User: The target is the serine/threonine-protein kinase BtrW from Planctomycetota.

Target sequence: MMWSEQAPISLRIFSLPAQLPVVRAAVEKTCELLGFDDQTTGQVVLSVDEALTNIIKHAYKSACDRPIEIELSVLETEALPALRISLRDYGCWVDPSLIRSRDLHDIRPGGLGVHIMKNCMDSVDYRQADGGGTLLTMTKNLPVQAREA

Starting nanobody, numbered sequentially: QVQLVESGGGLVQAGDSLTLSCAASGRIFSVNFMGWFRQHPGKEREFVASILQLFGVTYYADSVKGRFTISRDDVKNMVYLQMNSLKPEDTAVYYCAASTGSRFSTGASGYDYWGQGTQVTVSS

Modelled complex:
Amino acid sequence: MMWSEQAPISLRIFSLPAQLPVVRAAVEKTCELLGFDDQTTGQVVLSVDEALTNIIKHAYKSACDRPIEIELSVLETEALPALRISLRDYGCWVDPSLIRSRDLHDIRPGGLGVHIMKNCMDSVDYRQADGGGTLLTMTKNLPVQAREA
Amino acid sequence: QVQLVESGGGLVQAGDSLTLSCAASGRIFSVNFMGWFRQHPGKEREFVASILQLFGVTYYADSVKGRFTISRDDVKNMVYLQMNSLKPEDTAVYYCAASTGSRFSTGASGYDYWGQGTQVTVSS
């Protein structure tokens, strides 16, 4: 009898940029164990970097003493399981429809980052969190396993 | 060091089910993958199934997918192989294996520790 098939990893950090490399290392190691290749690992890490940067710069206005909560888990789906990464902040909610990219002459922070995340991840979802702030959830499908005939 | 001990092998009829167990002891916290291989007479060991300890992600050889299920008990440090709808072609010595590596492998060289093996014989 299985005791538990899946237990998430939860990290809580401050919005202090010096702590972000630890989050990147945790994500990178998780991707390695899950079998992502180097290119895909880079895409996942880049998306997390953009998400963390958006929280610090926009949700927290560069304050360095605010909490960021990160969760890593695997979602079981009917097609393929996926790595799920969630980031929770306690800043002001900003509707993602109001964050948009512009032409190359007028690129703004945050909007470009959302496009990067959507290009790198299989899903990106922003929701208003109960108790204030934003819950960002991103997924990346696990690689297709090698199979023996 | 990690010690692996298999149990549950035996003689069964085609269509029957059988559960293999693997007890792990020692420095098991360094183990990232646990798995099962099998060896047919005169052949090299072939991959059957594996489980990543982190999040419990499972992997199966195509020849057993849908019939075999790998599972674990983290409290007892056990890994199981439930084998359903057994065929004579499943007759082999089954080995429990463990890897301290960071990457999934279907090759025996990717696994650092091995049990002694348990015979499964499926008669027609």

Model: All structures and binding effects here are computed, and only experiments could confirm them.

User: What do the binder mutations Leu54Phe, Ser102His and Gly107Leu do?

Model: Together they are computed to be unfavorable, so the starting design remains the template. In CDR2, Phe54 keeps leucine's contacts with target Ile9 and Leu33 and adds Thr30 and Leu34. In CDR3, Leu107 reaches target Ala149, but His102 loses serine's hydrogen bond to target Lys29. The pose also shifts, obscuring the cause.

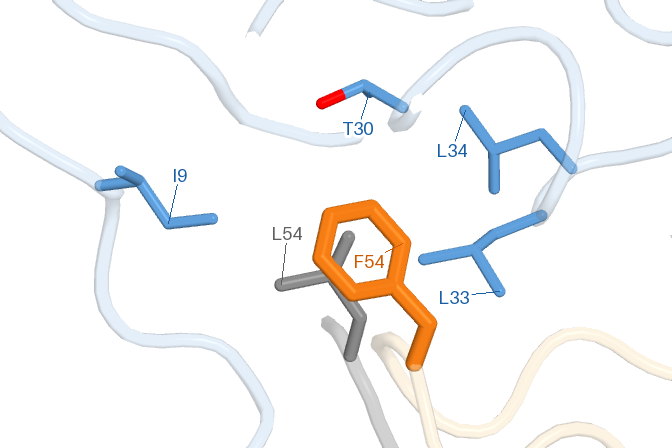
Leu54Phe beside target Ile9, Thr30, Leu33 and Leu34, with the old side chain gray, the new one orange and target residues blue. Dashes in these pictures mark polar contacts in a single prediction; only those that persist from model to model count as bonds in the text.

User: What about Leu54Met, Phe55Leu and Tyr59Phe?

Model: This variant is computed to be strongly unfavorable, with no reliable pose. The template's Phe55 lies against target Pro8, Ile9, Thr30, Leu72, Ser73 and Val74. A smaller leucine may underfill that largely hydrophobic patch, though the other mutations could contribute.

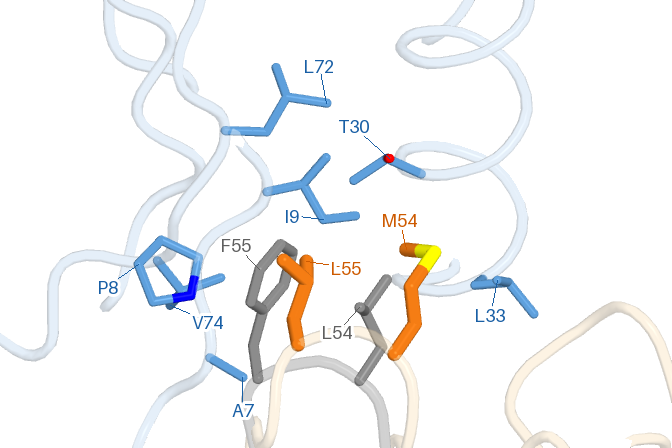
Phe55Leu and Leu54Met near target Pro8, Ile9, Leu33 and Val74.

User: And Leu52Pro with Val57Phe?

Model: The pair is computed to be highly unfavorable, leaving the binder's placement uncertain. In the template, Leu52 contacts target Leu33 and Leu34, while Val57 contacts target Val74 and Leu142. Proline could distort CDR2, and phenylalanine could crowd valine's site.

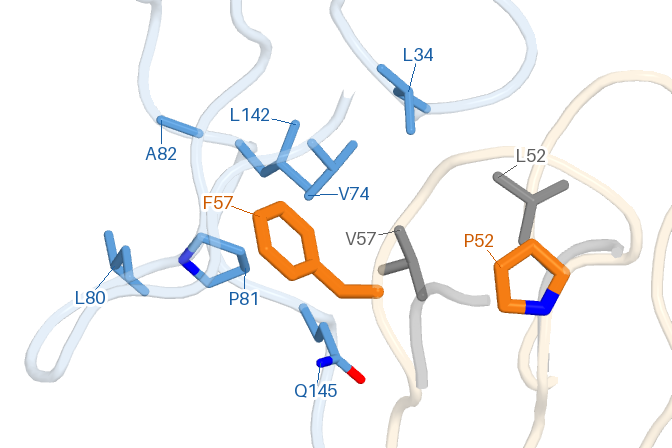
Val57Phe and Leu52Pro, overlaid on the template's pose, near target Leu34, Val74 and Leu142.

User: How do Thr58Arg, Tyr59Ile and Ser102His fare?

Model: They are computed to be favorable, and this variant becomes the template. Position 58 trades a backbone hydrogen bond to target Gln145 for a salt bridge with target Glu5, while Ile59 only grazes Gln145, where tyrosine rested. His102 keeps the hydrogen bond to target Lys29. As the pose shifts, binder Arg103 also bonds to the backbone of target Phe36. The new charge pair may help, but no mutation is tested alone.

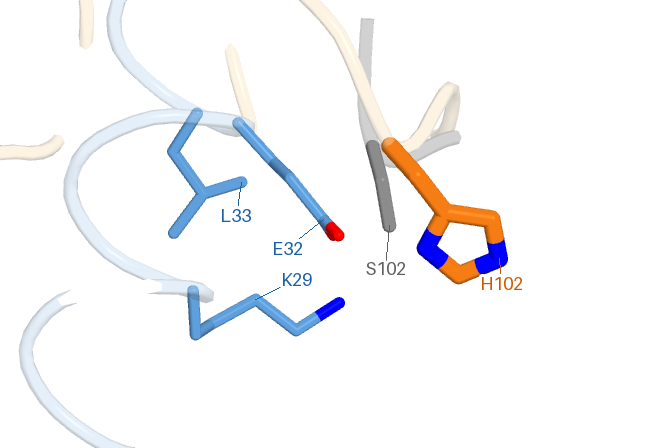
Ser102His beside target Lys29, Glu32 and Leu33.

User: What happens with Asn32His, Leu54Phe and Phe104Leu?

Model: The combination is computed to be very unfavorable and yields no dependable pose. In the template, CDR1's Asn32 and CDR2's Leu54 both contact target Leu33, which CDR3's Phe104 brushes. Enlarging two residues there might crowd it.

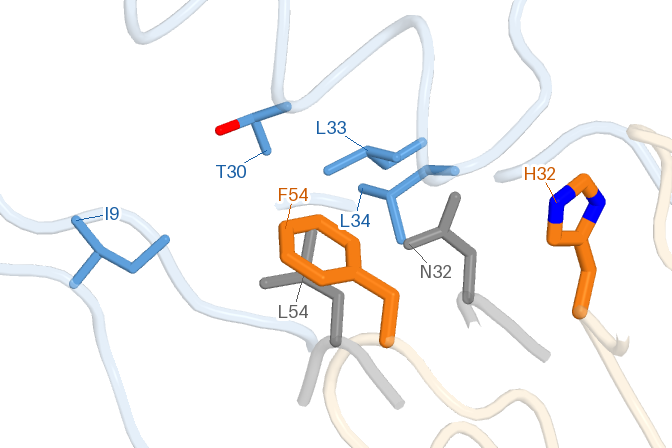
Leu54Phe and Asn32His near target Ile9, Thr30, Leu33 and Leu34.

User: And Phe29Ser with Gly107Leu?

Model: That is computed to be unfavorable. Position 29, in CDR1, makes no lasting target contact either way. Unlike glycine, Leu107 lies along target Gln145, Ala146 and Arg147. However, the binder moves and loses contacts with target Thr30, Leu33 and Leu34, which may outweigh the gain.

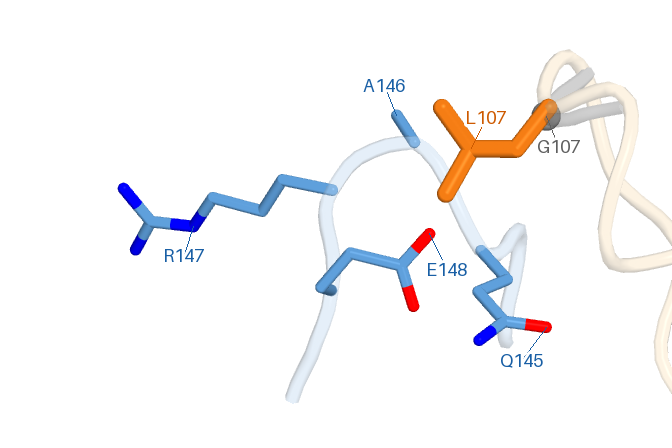
Gly107Leu beside target Gln145 through Glu148, with the template overlaid on the new pose.

User: What about Asn32Asp, Ile59Leu and Phe104Thr?

Model: These are computed to be markedly unfavorable. Asp32 still contacts target Leu33, Leu59 grazes target Pro81 instead of Gln145, and Thr104 loses phenylalanine's light contact with target Glu32 through Gly35. Placing a charge against a leucine may be costly, but these modest contact changes don't explain so large a drop.

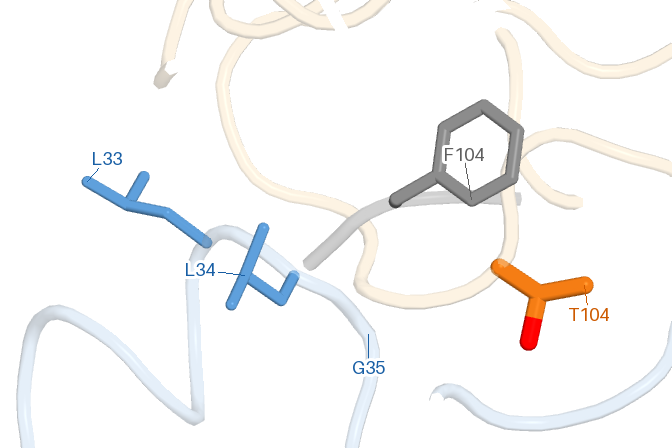
Phe104Thr near target Leu33, Leu34 and Gly35.

User: How about Phe29Tyr, Arg103Gln and Gly107Tyr?

Model: The computed effect is unfavorable. Arg103 has a salt bridge with target Asp38 and a hydrogen bond to the target's Phe36 backbone. Neutral Gln103 loses both, a plausible cost, and only skims target Glu32. Tyr107 brushes target Ala146 and Arg147, and Tyr29 stays off the interface.

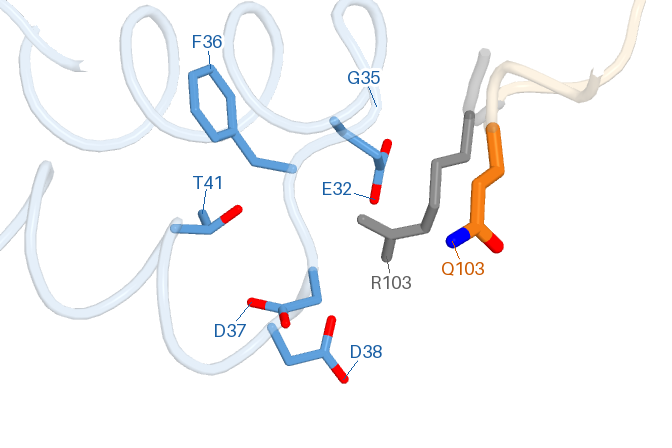
Arg103Gln near target Glu32, Phe36 and Asp38.

User: What do Arg58Thr, Phe104Leu and Thr106Ser do?

Model: They are computed to be strongly unfavorable. Restoring Thr58 removes the salt bridge to target Glu5, and binder Phe55 loses target Thr30. Leu104 and His102 gain backbone hydrogen bonds with target Leu33, apparently without compensating. Ser106, like threonine, only skims the target's C-terminal tail.

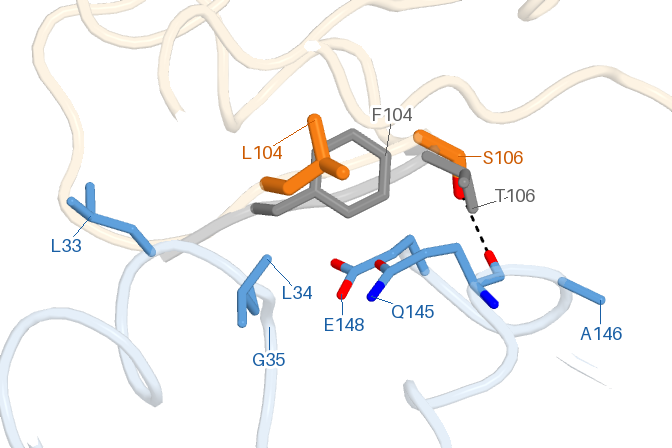
Phe104Leu and Thr106Ser near target Leu33, Leu34, Gln145 and Glu148.

User: And Leu54Asp, Phe55Trp and Gly107Glu?

Model: This set is computed to be highly unfavorable, with no trustworthy pose. Aspartate puts a charge where Leu54 meets target Thr30, Leu33 and Leu34, and tryptophan may be too bulky for Phe55's site. The effect of Glu107 is unclear.

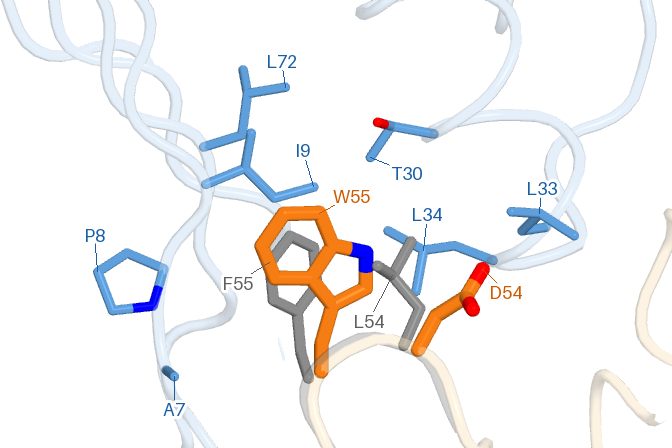
Phe55Trp and Leu54Asp, overlaid on the template's pose, near target Ile9, Leu33, Leu34 and Leu72.

User: What about Phe29Ser, Gln53Lys and Gly107Leu?

Model: The variant is computed to be unfavorable. Positions 29 and 53 lack stable target contacts before and after, while Leu107 gains target Gln145 through Glu148. The pose shifts, adding contacts with target Pro81 but separating binder Asn32 from target Leu33 and binder Leu54 from target Thr30. Both Phe29Ser variants fare poorly, so Phe29 might support the loops' shape.

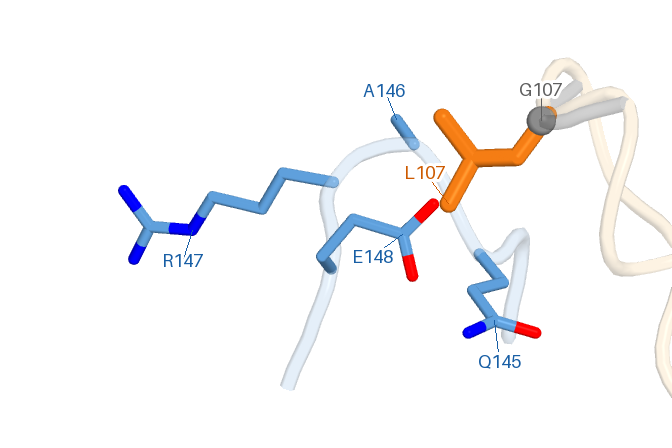
Gly107Leu along target Gln145 through Glu148, with the template superimposed on the new pose.

User: How do Phe29Tyr, Leu52Ile and Phe55Val fare?

Model: They are computed to be very unfavorable, and the pose becomes uncertain. Valine probably cannot cover Phe55's broad patch, and isoleucine's branching may disturb Leu52's fit against target Leu34. Phe29 has no stable contact to lose.

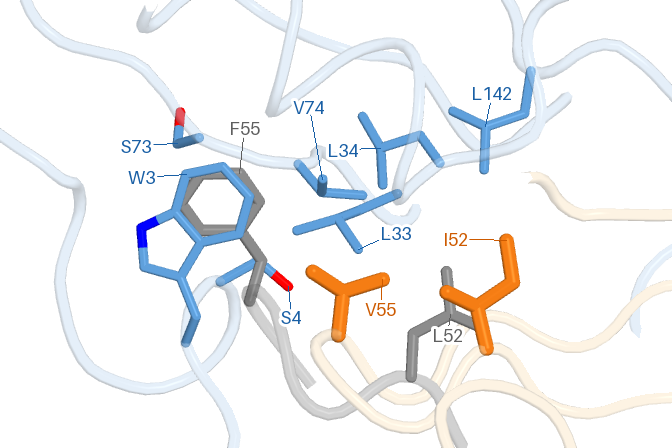
Phe55Val and Leu52Ile near target Leu33, Leu34, Ser73 and Val74.

User: And Leu54Gln with Gly107His?

Model: Together they are computed to be strongly unfavorable, without a credible pose. Gly107 has no regular target partner, but Leu54 rests on target Leu33 and Leu34, which would likely suit a polar amide poorly.

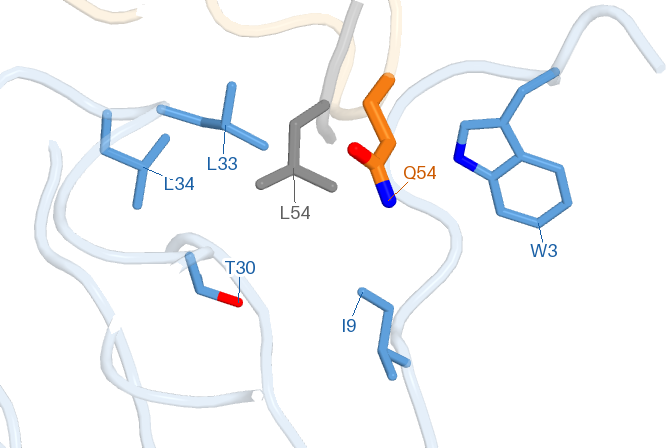
Leu54Gln, overlaid on the template's pose, near target Thr30, Leu33 and Leu34.

User: What happens with Phe33Ile, Leu54Phe and Phe104Leu?

Model: This combination is computed to be favorable and becomes the template. Phe54 adds target Ile9 to leucine's contacts. In a shifted pose, Leu104 forms a backbone-to-backbone hydrogen bond with target Gln145, and binder Val57 and Ile59 settle against target Pro81, although Arg103 loses its bond to target Phe36. Position 33 has no steady target contact either way. Leu54Phe and Phe104Leu are unfavorable when combined with Asn32His, so their value appears to depend on nearby binder residues.

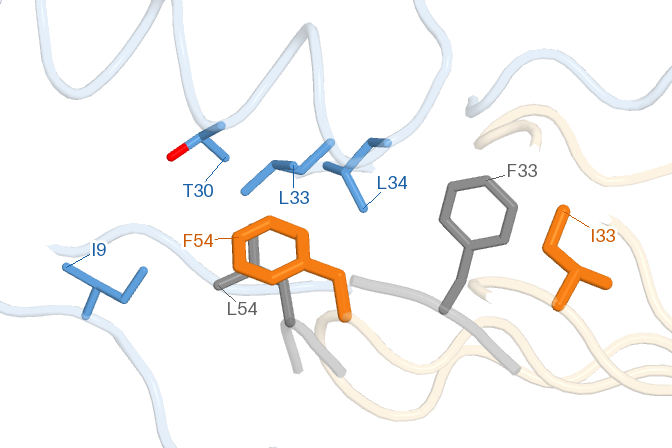
Leu54Phe and Phe33Ile, with target Ile9, Thr30, Leu33 and Leu34.

User: What about Leu52Pro, Phe55Tyr and Ile59Leu?

Model: These are computed to be highly unfavorable, leaving no reliable placement. Proline may deform CDR2 where Leu52 meets target Leu34, and tyrosine's hydroxyl may lack room or a partner in Phe55's site. Leu59 could also alter the contact with target Pro81.

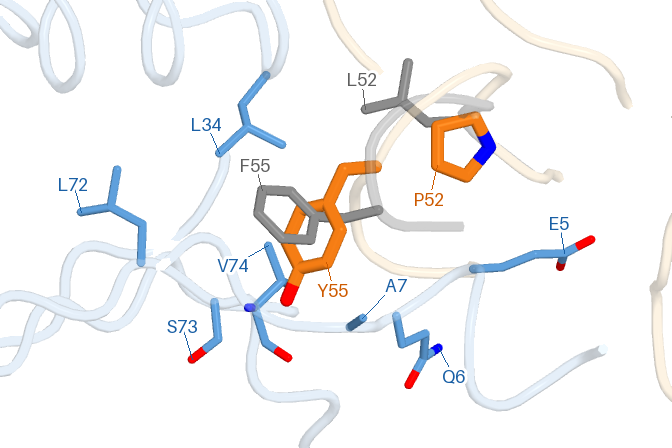
Phe55Tyr and Leu52Pro, overlaid on the template's pose, near target Leu34, Leu72 and Val74.

User: And Gly107Leu with Ala108Pro?

Model: The pair is computed to be favorable and is carried forward. Glycine only grazes target Gln145 and Arg147, whereas Leu107 lies along Gln145 through Glu148. Binder Arg103 loses a hydrogen bond to the target's Gly35 backbone. Pro108 makes no lasting contact but may stiffen CDR3. Earlier Gly107Leu variants are unfavorable, so leucine may need the proline, this template's pose or simply the absence of its earlier companion mutations.

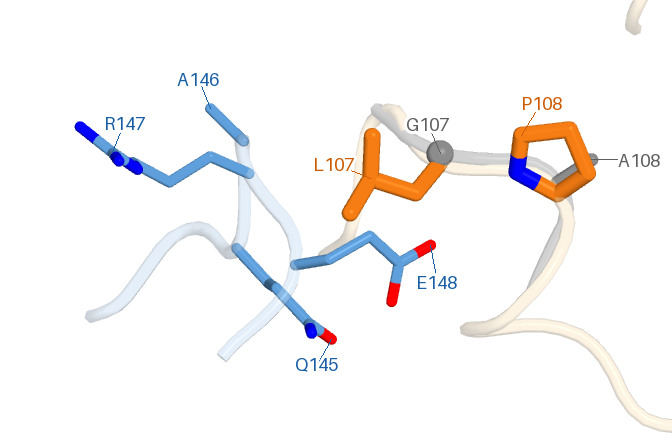
Gly107Leu and Ala108Pro beside target Gln145 through Glu148.

User: Which design is best overall?

Model: That last variant is computed to be far more favorable than the start, with a confidently modelled interface. It carries Phe33Ile, Leu54Phe, Thr58Arg, Tyr59Ile, Ser102His, Phe104Leu, Gly107Leu and Ala108Pro.

Final sequence: QVQLVESGGGLVQAGDSLTLSCAASGRIFSVNIMGWFRQHPGKEREFVASILQFFGVRIYADSVKGRFTISRDDVKNMVYLQMNSLKPEDTAVYYCAASTGHRLSTLPSGYDYWGQGTQVTVSS

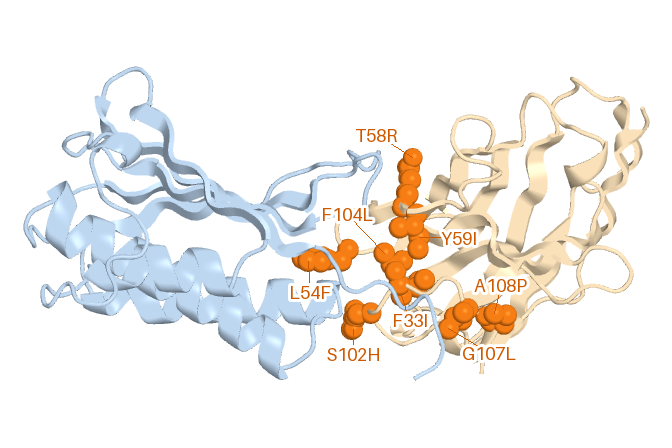
The final complex, with the target pale blue, the binder pale orange and side chains that differ from the start as orange spheres.

User: What does this target want from a binder?

Model: The predictions favor a hydrophobic CDR2. Phe55 covers target Ala7 through Ile9 and Leu72 through Val74, and Phe54 covers target Ile9, Thr30, Leu33 and Leu34. Aliphatic Leu52, Val57 and Ile59 extend the contact across target Leu34, Val74, Pro81 and Leu142. Arginine at 58 accompanies every improvement, although its final contact is a backbone hydrogen bond to target Glu76.

They also favor a CDR3 that follows the target's tail. Arg103 rests on target Pro143 and Gln145, binder residues 104 to 106 hydrogen-bond to Gln145's backbone, Leu107 lies alongside, and Ser109 bonds to target Glu148.

The predictions argue against replacing Phe55 or Leu52, putting aspartate or glutamine at 54, or changing Asn32 or Phe29. Every variant combines mutations, so each of these preferences is an inference.